# Stepwise replacements in a minibinder against an alpha/beta hydrolase

The target is an alpha/beta hydrolase from an Acidobacteriota bacterium, possibly a single domain of it.

Target sequence: MPASPEDVQRAVAPGFGDAVAVDGKVPIFVTGDSNGDRSQDLMVVVRPVGTRLPDINDELANWIIQNSRLAYVPPRSKSVIIFPPTPKPQKVQAGEPLLAVIHGFGAAGWRNPIARQAYLLRQAAGRSLQVAEPSEKLRQDFGRFPSPRQVIAENLGGTRGVLYWTGAAYAWHVAQ

Starting binder: MISIREEIEEVLENPEDKRLIVRLIKRLMQYTTDPDARQELNDLLNSGRYDDELYRSLIRILEEYFLD

The predicted pose of the binder on its target:
């Protein structure tokens, strides 16, 4: 069930209010169940549409901007809020490549028009992203991290690592 | 930078400030792993509602999932 470039663009444009565009002539993307909810998700390299940068950074926007290198990993929750230090606010810069994530909904996954949990990950856009299953080889290469689900392996700025879903955010875990 | 508790207090004191409400919704979505709470917060974020119902809905979610 491979996605076409047209399929990816159809999901990204409305998912982010036409404020970002797929980066490059050939889209750089992967699909998988990155949040573990059994619905297929989309992870795609995008860039801001130049005139829409204020819309991307609008606090009222329906998407969440994160930097996975600064991710707070929540403790295992009992439904009581633990009050950790507030993470540094994130703003997208002009021309900045981003990893866009759309969490899918239902059988149609990320193609579902109501798939609206959407993230823009700063400093997470690379050219070699691959979905990887938890395996002995993955643990050998990257050590232990708190996700038994599909992860996104990458090489970001010469550093090998994985992006994984914490249950609330994407976190970057560096290879050993 | 302020704590989530301080953000909750600001929202309670400023029920018509839509920016504070949306900021808190997004902050809560980044800290809770309860899928039911996350679904309700996400539905509220995507509802496009910027009226009195936005505040009341957030308060209900806080009471149900985040306050003892």
């Amino acid at each position: 069930m491979p996605a076409s470039p047209e399929d990816v663009q159809r999901a990204v444009a409305p998912g982010f209010g036409d404020a970002v565009a797929v980066d490059g002539k050939v889209p750089i993307f992967v699909t998988g169940d990155s949040n573990g909810d059994r619905s297929q998700d989309l992870m795609v390299v995008v860039r801001p549409v130049g005139t829409r940068l204020p819309d991307i950074n609008d606090e009222l926007a329906n998407w969440i901007i994160q930097n996975s290198r600064l991710a707070y990993v929540p403790p295992r929750s009992k439904s009581v809020i633990i009050f950790p230090p507030t993470p540094k606010p994130q703003k997208v810069q002009a021309g900045e490549p981003l990893l866009a994530v759309i969490h899918g909904f239902g059988a149609a996954g990320w193609r579902n028009p109501i798939a609206r949990q959407a993230y823009l990950l700063r400093q997470a856009a690379g050219r070699s992203l691959q979905v990887a299953e938890p395996s002995e080889k993955l643990r050998q290469d990257f050590g232990r991290f708190p996700s038994p689900r599909q992860v996104i392996a990458e090489n970001l700025g010469g550093t090998r690592g994985v992006l994984y879903w914490t249950g609330a955010a994407y976190a970057w875990h560096v290879a050993q | 930078m302020i704590s989530i508790r301080e953000e909750i207090e600001e929202v309670l004191e400023n029920p018509e400030d839509k920016r504070l409400i949306v900021r808190l919704i997004k902050r809560l979505m980044q800290y809770t792993t309860d899928p039911d709470a996350r679904q309700e917060l996400n539905d509220l974020l995507n509802s496009g509602r910027y009226d009195d119902e936005l505040y009341r809905s957030l308060i209900r979610i806080l009471e149900e999932y985040f306050l003892d």

All structures and binding effects described here are computed, not measured.

## Arg23→Glu/Gln30→Asn

The Arg23→Glu/Gln30→Asn mutant is predicted to bind more loosely than the starting binder, which remains the working design. In the binder's second helix, Arg23 forms a salt bridge with target Glu59, and Gln30 rests against target Ile64. Glutamate would face a like charge and asparagine has less reach, but the mutant cannot be placed reliably, so both explanations are inferences.

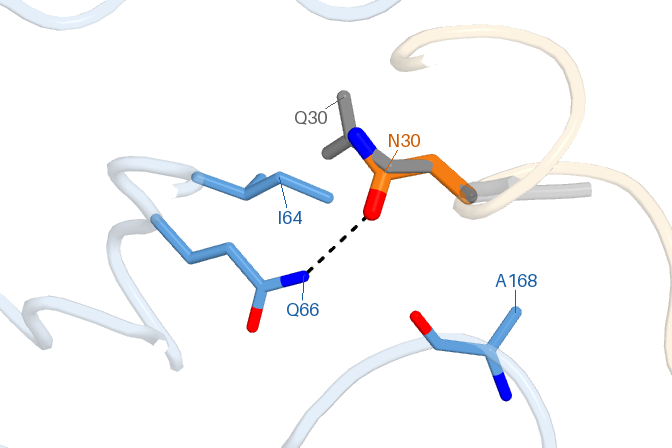
Gln30→Asn beside target Ile64, Gln66 and Ala168, with the old side chain gray, the new one orange and target residues blue. Each close-up shows one of several predicted models, with close polar atoms joined by dashes; the text counts only contacts that most of the models share.

## Tyr31→Ile/Gln39→Asp

Carrying Tyr31→Ile/Gln39→Asp, the binder is predicted to bind better, and it becomes the working design. In helix 2, Ile31 keeps tyrosine's contacts with target Pro84 and Pro87 but gives up Tyr72. In helix 3, Asp39 hydrogen-bonds to target Gln117, where glutamine had no lasting partner. Binder Arg38 also settles against Gln117 and loses its hydrogen bond to target Tyr119. Either replacement could supply the gain.

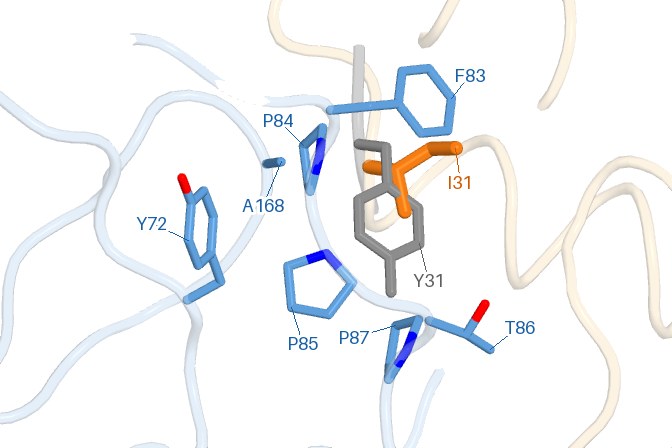
Tyr31→Ile with target Tyr72 and the loop from Phe83 to Pro87.

## Met29→Ala/Asn46→Asp

Once Met29→Ala/Asn46→Asp is made, the modelled interaction is severely undermined, and the pair is dropped. Alanine probably cannot cover target Ile64 as Met29 does from helix 2. In helix 3, aspartate puts a charge where Asn46 hydrogen-bonds to target Asn62. No dependable binding arrangement emerges to show which matters more.

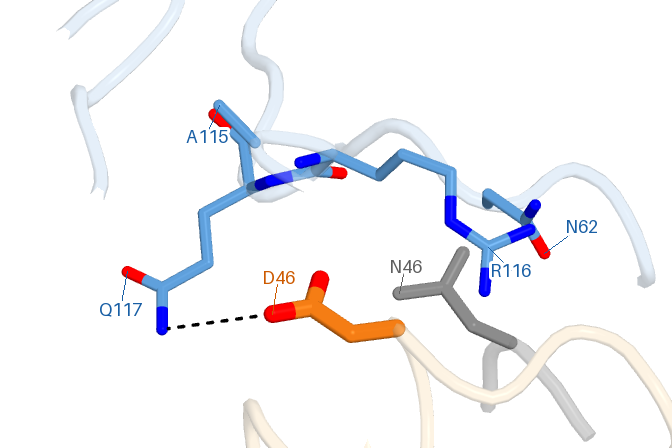
Asn46→Asp near target Asn62, Ala115, Arg116 and Gln117.

## Ser3→Thr/Lys26→Leu

Against the target, the Ser3→Thr/Lys26→Leu form is predicted to perform far worse than the working design, which stands. Ser3, in the binder's opening loop, only grazes target Thr86. Lys26, in helix 2, hydrogen-bonds to the backbone of target Glu59, Ala61 and Trp63 while lying against Ile64. Leucine's side chain cannot donate those bonds, making it the likelier cause, although the mutant's placement is uncertain.

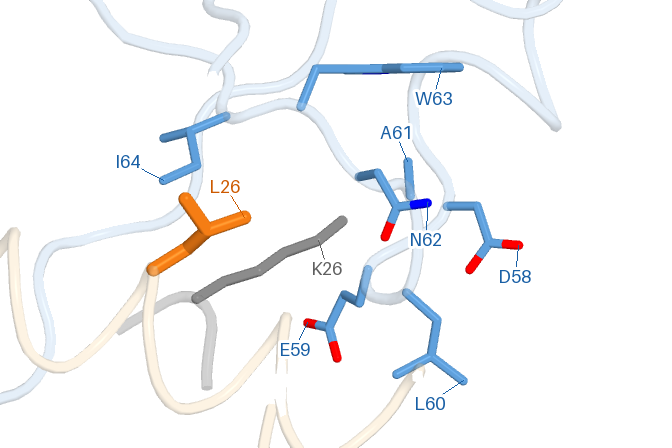
Lys26→Leu beside the target segment from Asp58 to Ile64.

## Arg23→Glu/Leu45→Gln

The predicted effect of Arg23→Glu/Leu45→Gln is a large drop in target engagement, so neither is kept. The charge facing target Glu59 is again reversed, and a polar amide replaces the helix 3 leucine that leans on target Asn62. Both Glu23 mutants lack a reliable bound structure, which suggests that the salt bridge matters, though neither tests it alone.

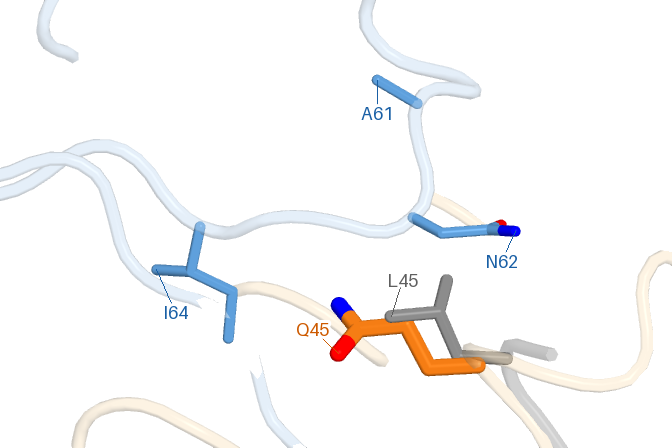
Leu45→Gln, overlaid on the working design's pose, near target Ala61, Asn62 and Ile64.

## Asn42→Phe/Asn46→Gln

The Asn42→Phe/Asn46→Gln mutant is expected to bind more loosely than the working design and is set aside. In helix 3, Phe42 touches target Arg116 as well as Gln117. Gln46 trades a hydrogen bond to target Asn62 for packing there and a bond to the Arg116 backbone. Elsewhere, binder Ile4 gains a backbone bond to target Thr86, while binder Gln30 loses its bond to target Gln66. These mixed changes give no clear explanation.

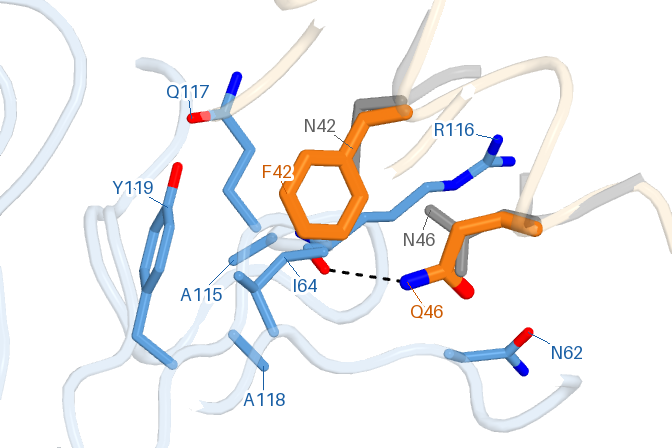
Asn42→Phe/Asn46→Gln with target Asn62, Arg116, Gln117 and their neighbors.

## Lys26→Val/Arg38→Lys

Carrying Lys26→Val/Arg38→Lys, the binder is predicted to bind far worse, leaving the working design unchanged. Valine, like leucine, cannot reproduce lysine's bonds to the target backbone. Lys38 keeps a positive charge but lacks the broad guanidinium of Arg38, a residue that lies against target Gln117 and Trp165 and bonds to the Gly167 backbone. Both losses are plausible causes, but the mutant's position on the target is unresolved.

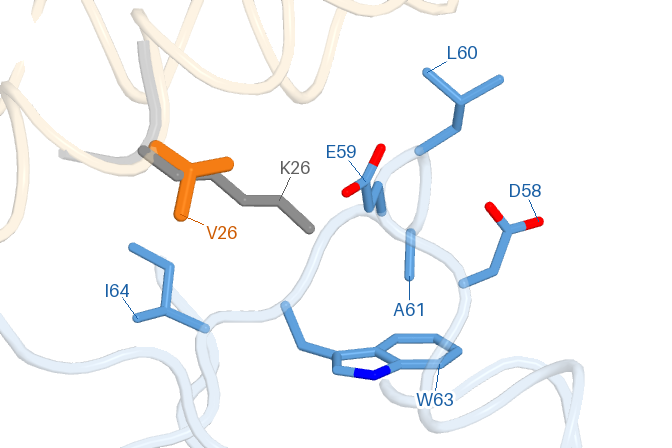
Lys26→Val, overlaid on the working design's pose, near target Glu59, Ala61, Trp63 and Ile64.

## Arg27→Asn

Once Arg27→Asn is made, the computed interaction is strengthened, and this helix 2 replacement is carried forward. Arginine touches target Thr86, whereas asparagine touches Pro87 too. Binder Ser3 and Ile4 gain backbone hydrogen bonds to Thr86, although helix 3 loses contacts with target Gln117. The shorter side chain may let the binder's N-terminus sit closer to the Thr86 loop.

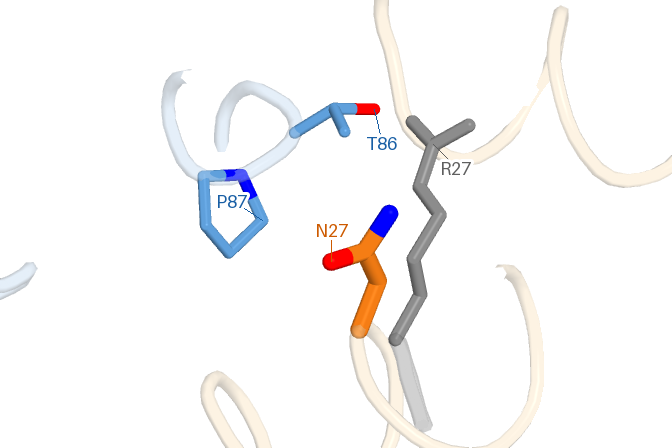
Arg27→Asn beside target Thr86 and Pro87.

## Gln30→Ser/Asn42→Asp

Against the target, the Gln30→Ser/Asn42→Asp form is expected to perform far worse, and it is discarded. Ser30 retains the hydrogen bond to target Gln66 but loses glutamine's packing against Ile64, Gln66 and Pro87. Asp42 touches target Gln117 instead of bonding to the Arg116 backbone, and binder Asp39 and Asn46 also let go of Arg116. Lost bulk at position 30, a disturbed polar network, or both may be responsible.

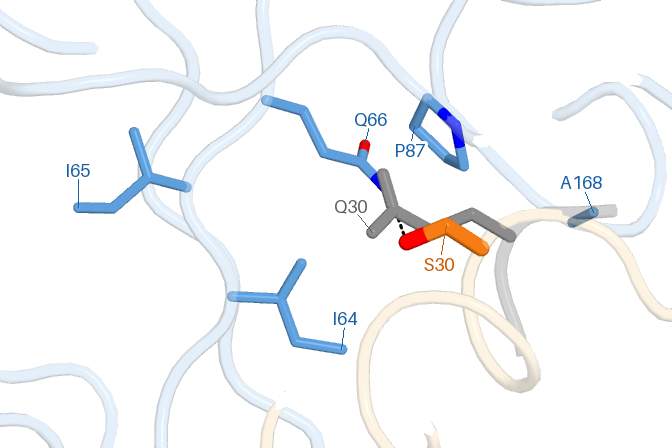
Gln30→Ser among target Ile64, Gln66 and Pro87.

## Arg19→Glu/Val22→Ile

With Arg19→Glu/Val22→Ile, predicted target engagement falls sharply, so the working design stays. Both helix 2 positions still touch target Leu60, but Arg19's salt bridge to target Asp58 disappears, and Glu19 lies near target Glu59. Repulsion from this acidic loop is a likely cause, though the larger isoleucine may contribute.

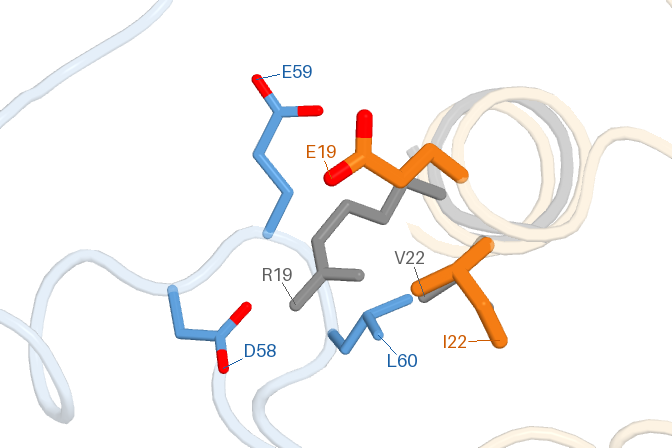
Arg19→Glu/Val22→Ile facing target Asp58, Glu59 and Leu60.

## Arg5→Pro/Asn46→Gln

The Arg5→Pro/Asn46→Gln mutant is predicted to bind more tightly and becomes the working design. Pro5 keeps arginine's contact with target Phe83 and may stiffen the start of helix 1, since proline often suits a helix's first turn. Position 46 leaves the backbone of target Arg116 to lie against target Asn62 and bond to its backbone. Gln46 also appeared in a losing pair with Phe42, so its own contribution remains unsettled.

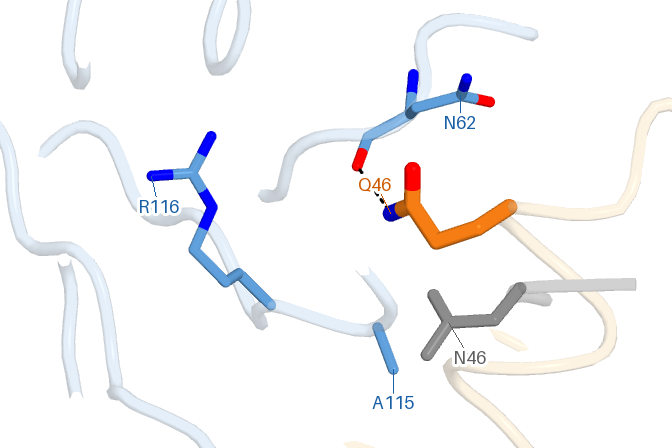
Asn46→Gln with target Asn62, Ala115 and Arg116.

## Met29→Gln

Carrying Met29→Gln, the binder is expected to bind far worse, and methionine stays. Glutamine still reaches target Ile64. Nearby, binder Arg38 gains a backbone bond to target Gln117, and binder Asn42 loses its bond to the backbone of target Ala115. Since glutamine and methionine are similar in size, this single replacement suggests that Ile64 needs nonpolar cover, which the earlier alanine would be too small to give.

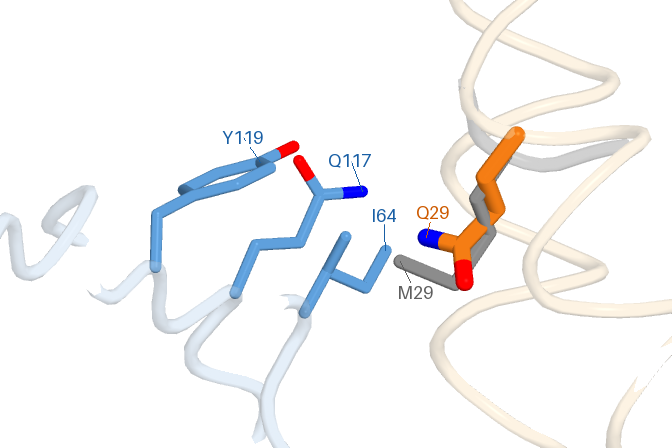
Met29→Gln near target Ile64, Gln117 and Tyr119.

## Met1→Gly/Ile21→Gln

Once Met1→Gly/Ile21→Gln is made, the modelled interaction is weakened, and neither replacement is retained. Glycine gives up Met1's contacts with target Thr86 and Pro89. Position 21 has no lasting target contact in either form, so any effect there may act through the binder's fold. Gains elsewhere, including a salt bridge from binder Asp39 to target Arg116, apparently do not compensate.

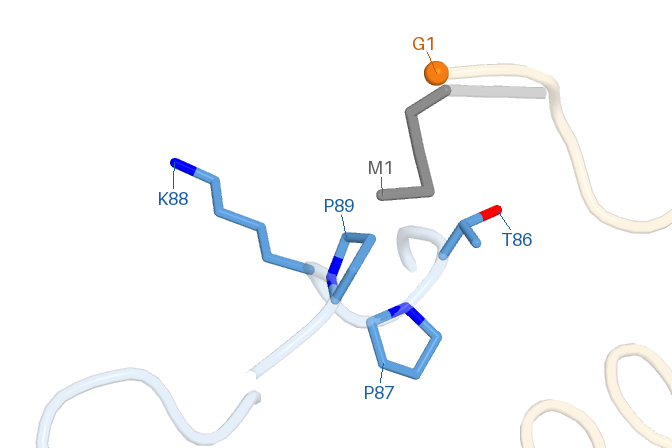
Met1→Gly beside the target loop from Thr86 to Pro89.

## Thr33→Val/Asn42→Gln

Against the target, the Thr33→Val/Asn42→Gln form is predicted to perform worse, so the working design holds. Val33, in a binder loop, adds target Phe145 to threonine's contact with Gly167. Gln42 keeps the bond to the target's Arg116 backbone but loses the one to Ala115, and binder Arg38 and Asp39 disengage from target Gln117. The longer amide may fit this polar patch less well, though valine's role is not isolated.

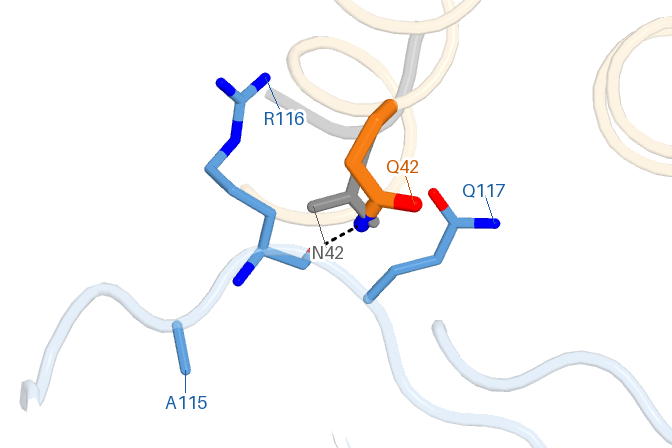
Asn42→Gln with target Ala115, Arg116 and Gln117.

## Ile2→Leu/Val22→Ala

The computed effect of Ile2→Leu/Val22→Ala is improved target engagement, and both enter the working design. Leu2, in the opening loop, preserves the backbone bond to target Thr86, and Ala22 still touches target Leu60. The new contacts lie elsewhere: binder Tyr50 meets Leu60, and binder Phe66 meets target Phe83. Alanine may leave room for a closer fit, but the Tyr50 contact also appeared in losing mutants and cannot alone explain the gain.

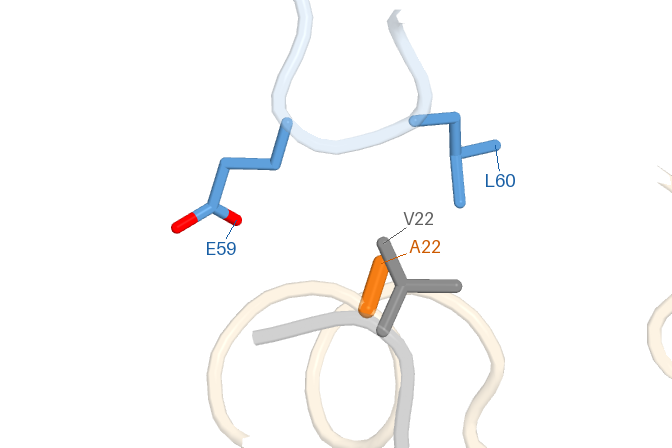
Val22→Ala beside target Glu59 and Leu60.

## The resulting design

The best design carries Ile2→Leu/Arg5→Pro/Val22→Ala/Arg27→Asn/Tyr31→Ile/Gln39→Asp/Asn46→Gln. It is predicted to bind far better than the starting binder, with a confidently modelled interface.

Final binder: MLSIPEEIEEVLENPEDKRLIARLIKNLMQITTDPDARDELNDLLQSGRYDDELYRSLIRILEEYFLD

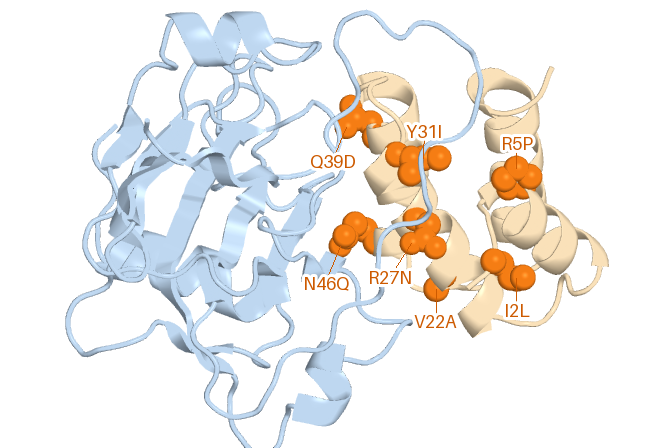
The final complex, with the target pale blue, the binder pale orange and the replaced side chains as orange spheres.

## What this target wants from a binder

The predictions favor an interface centered on helix 2. Positive side chains at 19 and 23 meet target Asp58 and Glu59, and lysine at 26 bonds to the adjoining target backbone. Methionine at 29 and glutamine at 30 cover target Ile64, while alanine suffices at 22.

Along the target's Phe83 to Pro89 loop, they favor compact asparagine at 27, nonpolar residues at 1, 5 and 31, and an N-terminal backbone free to bond to Thr86. In helix 3, the favored set is Arg38, Asp39 and Asn42 around target Gln117, with Leu45 and Gln46 against target Asn62.

The predictions discourage acidic residues facing the acidic loop, aliphatic residues at 26, a polar or tiny residue at 29, shortening at 30, and larger or charged residues at 42. Only Arg27→Asn and Met29→Gln are tested alone, so the other preferences are inferred from paired replacements and modelled contacts.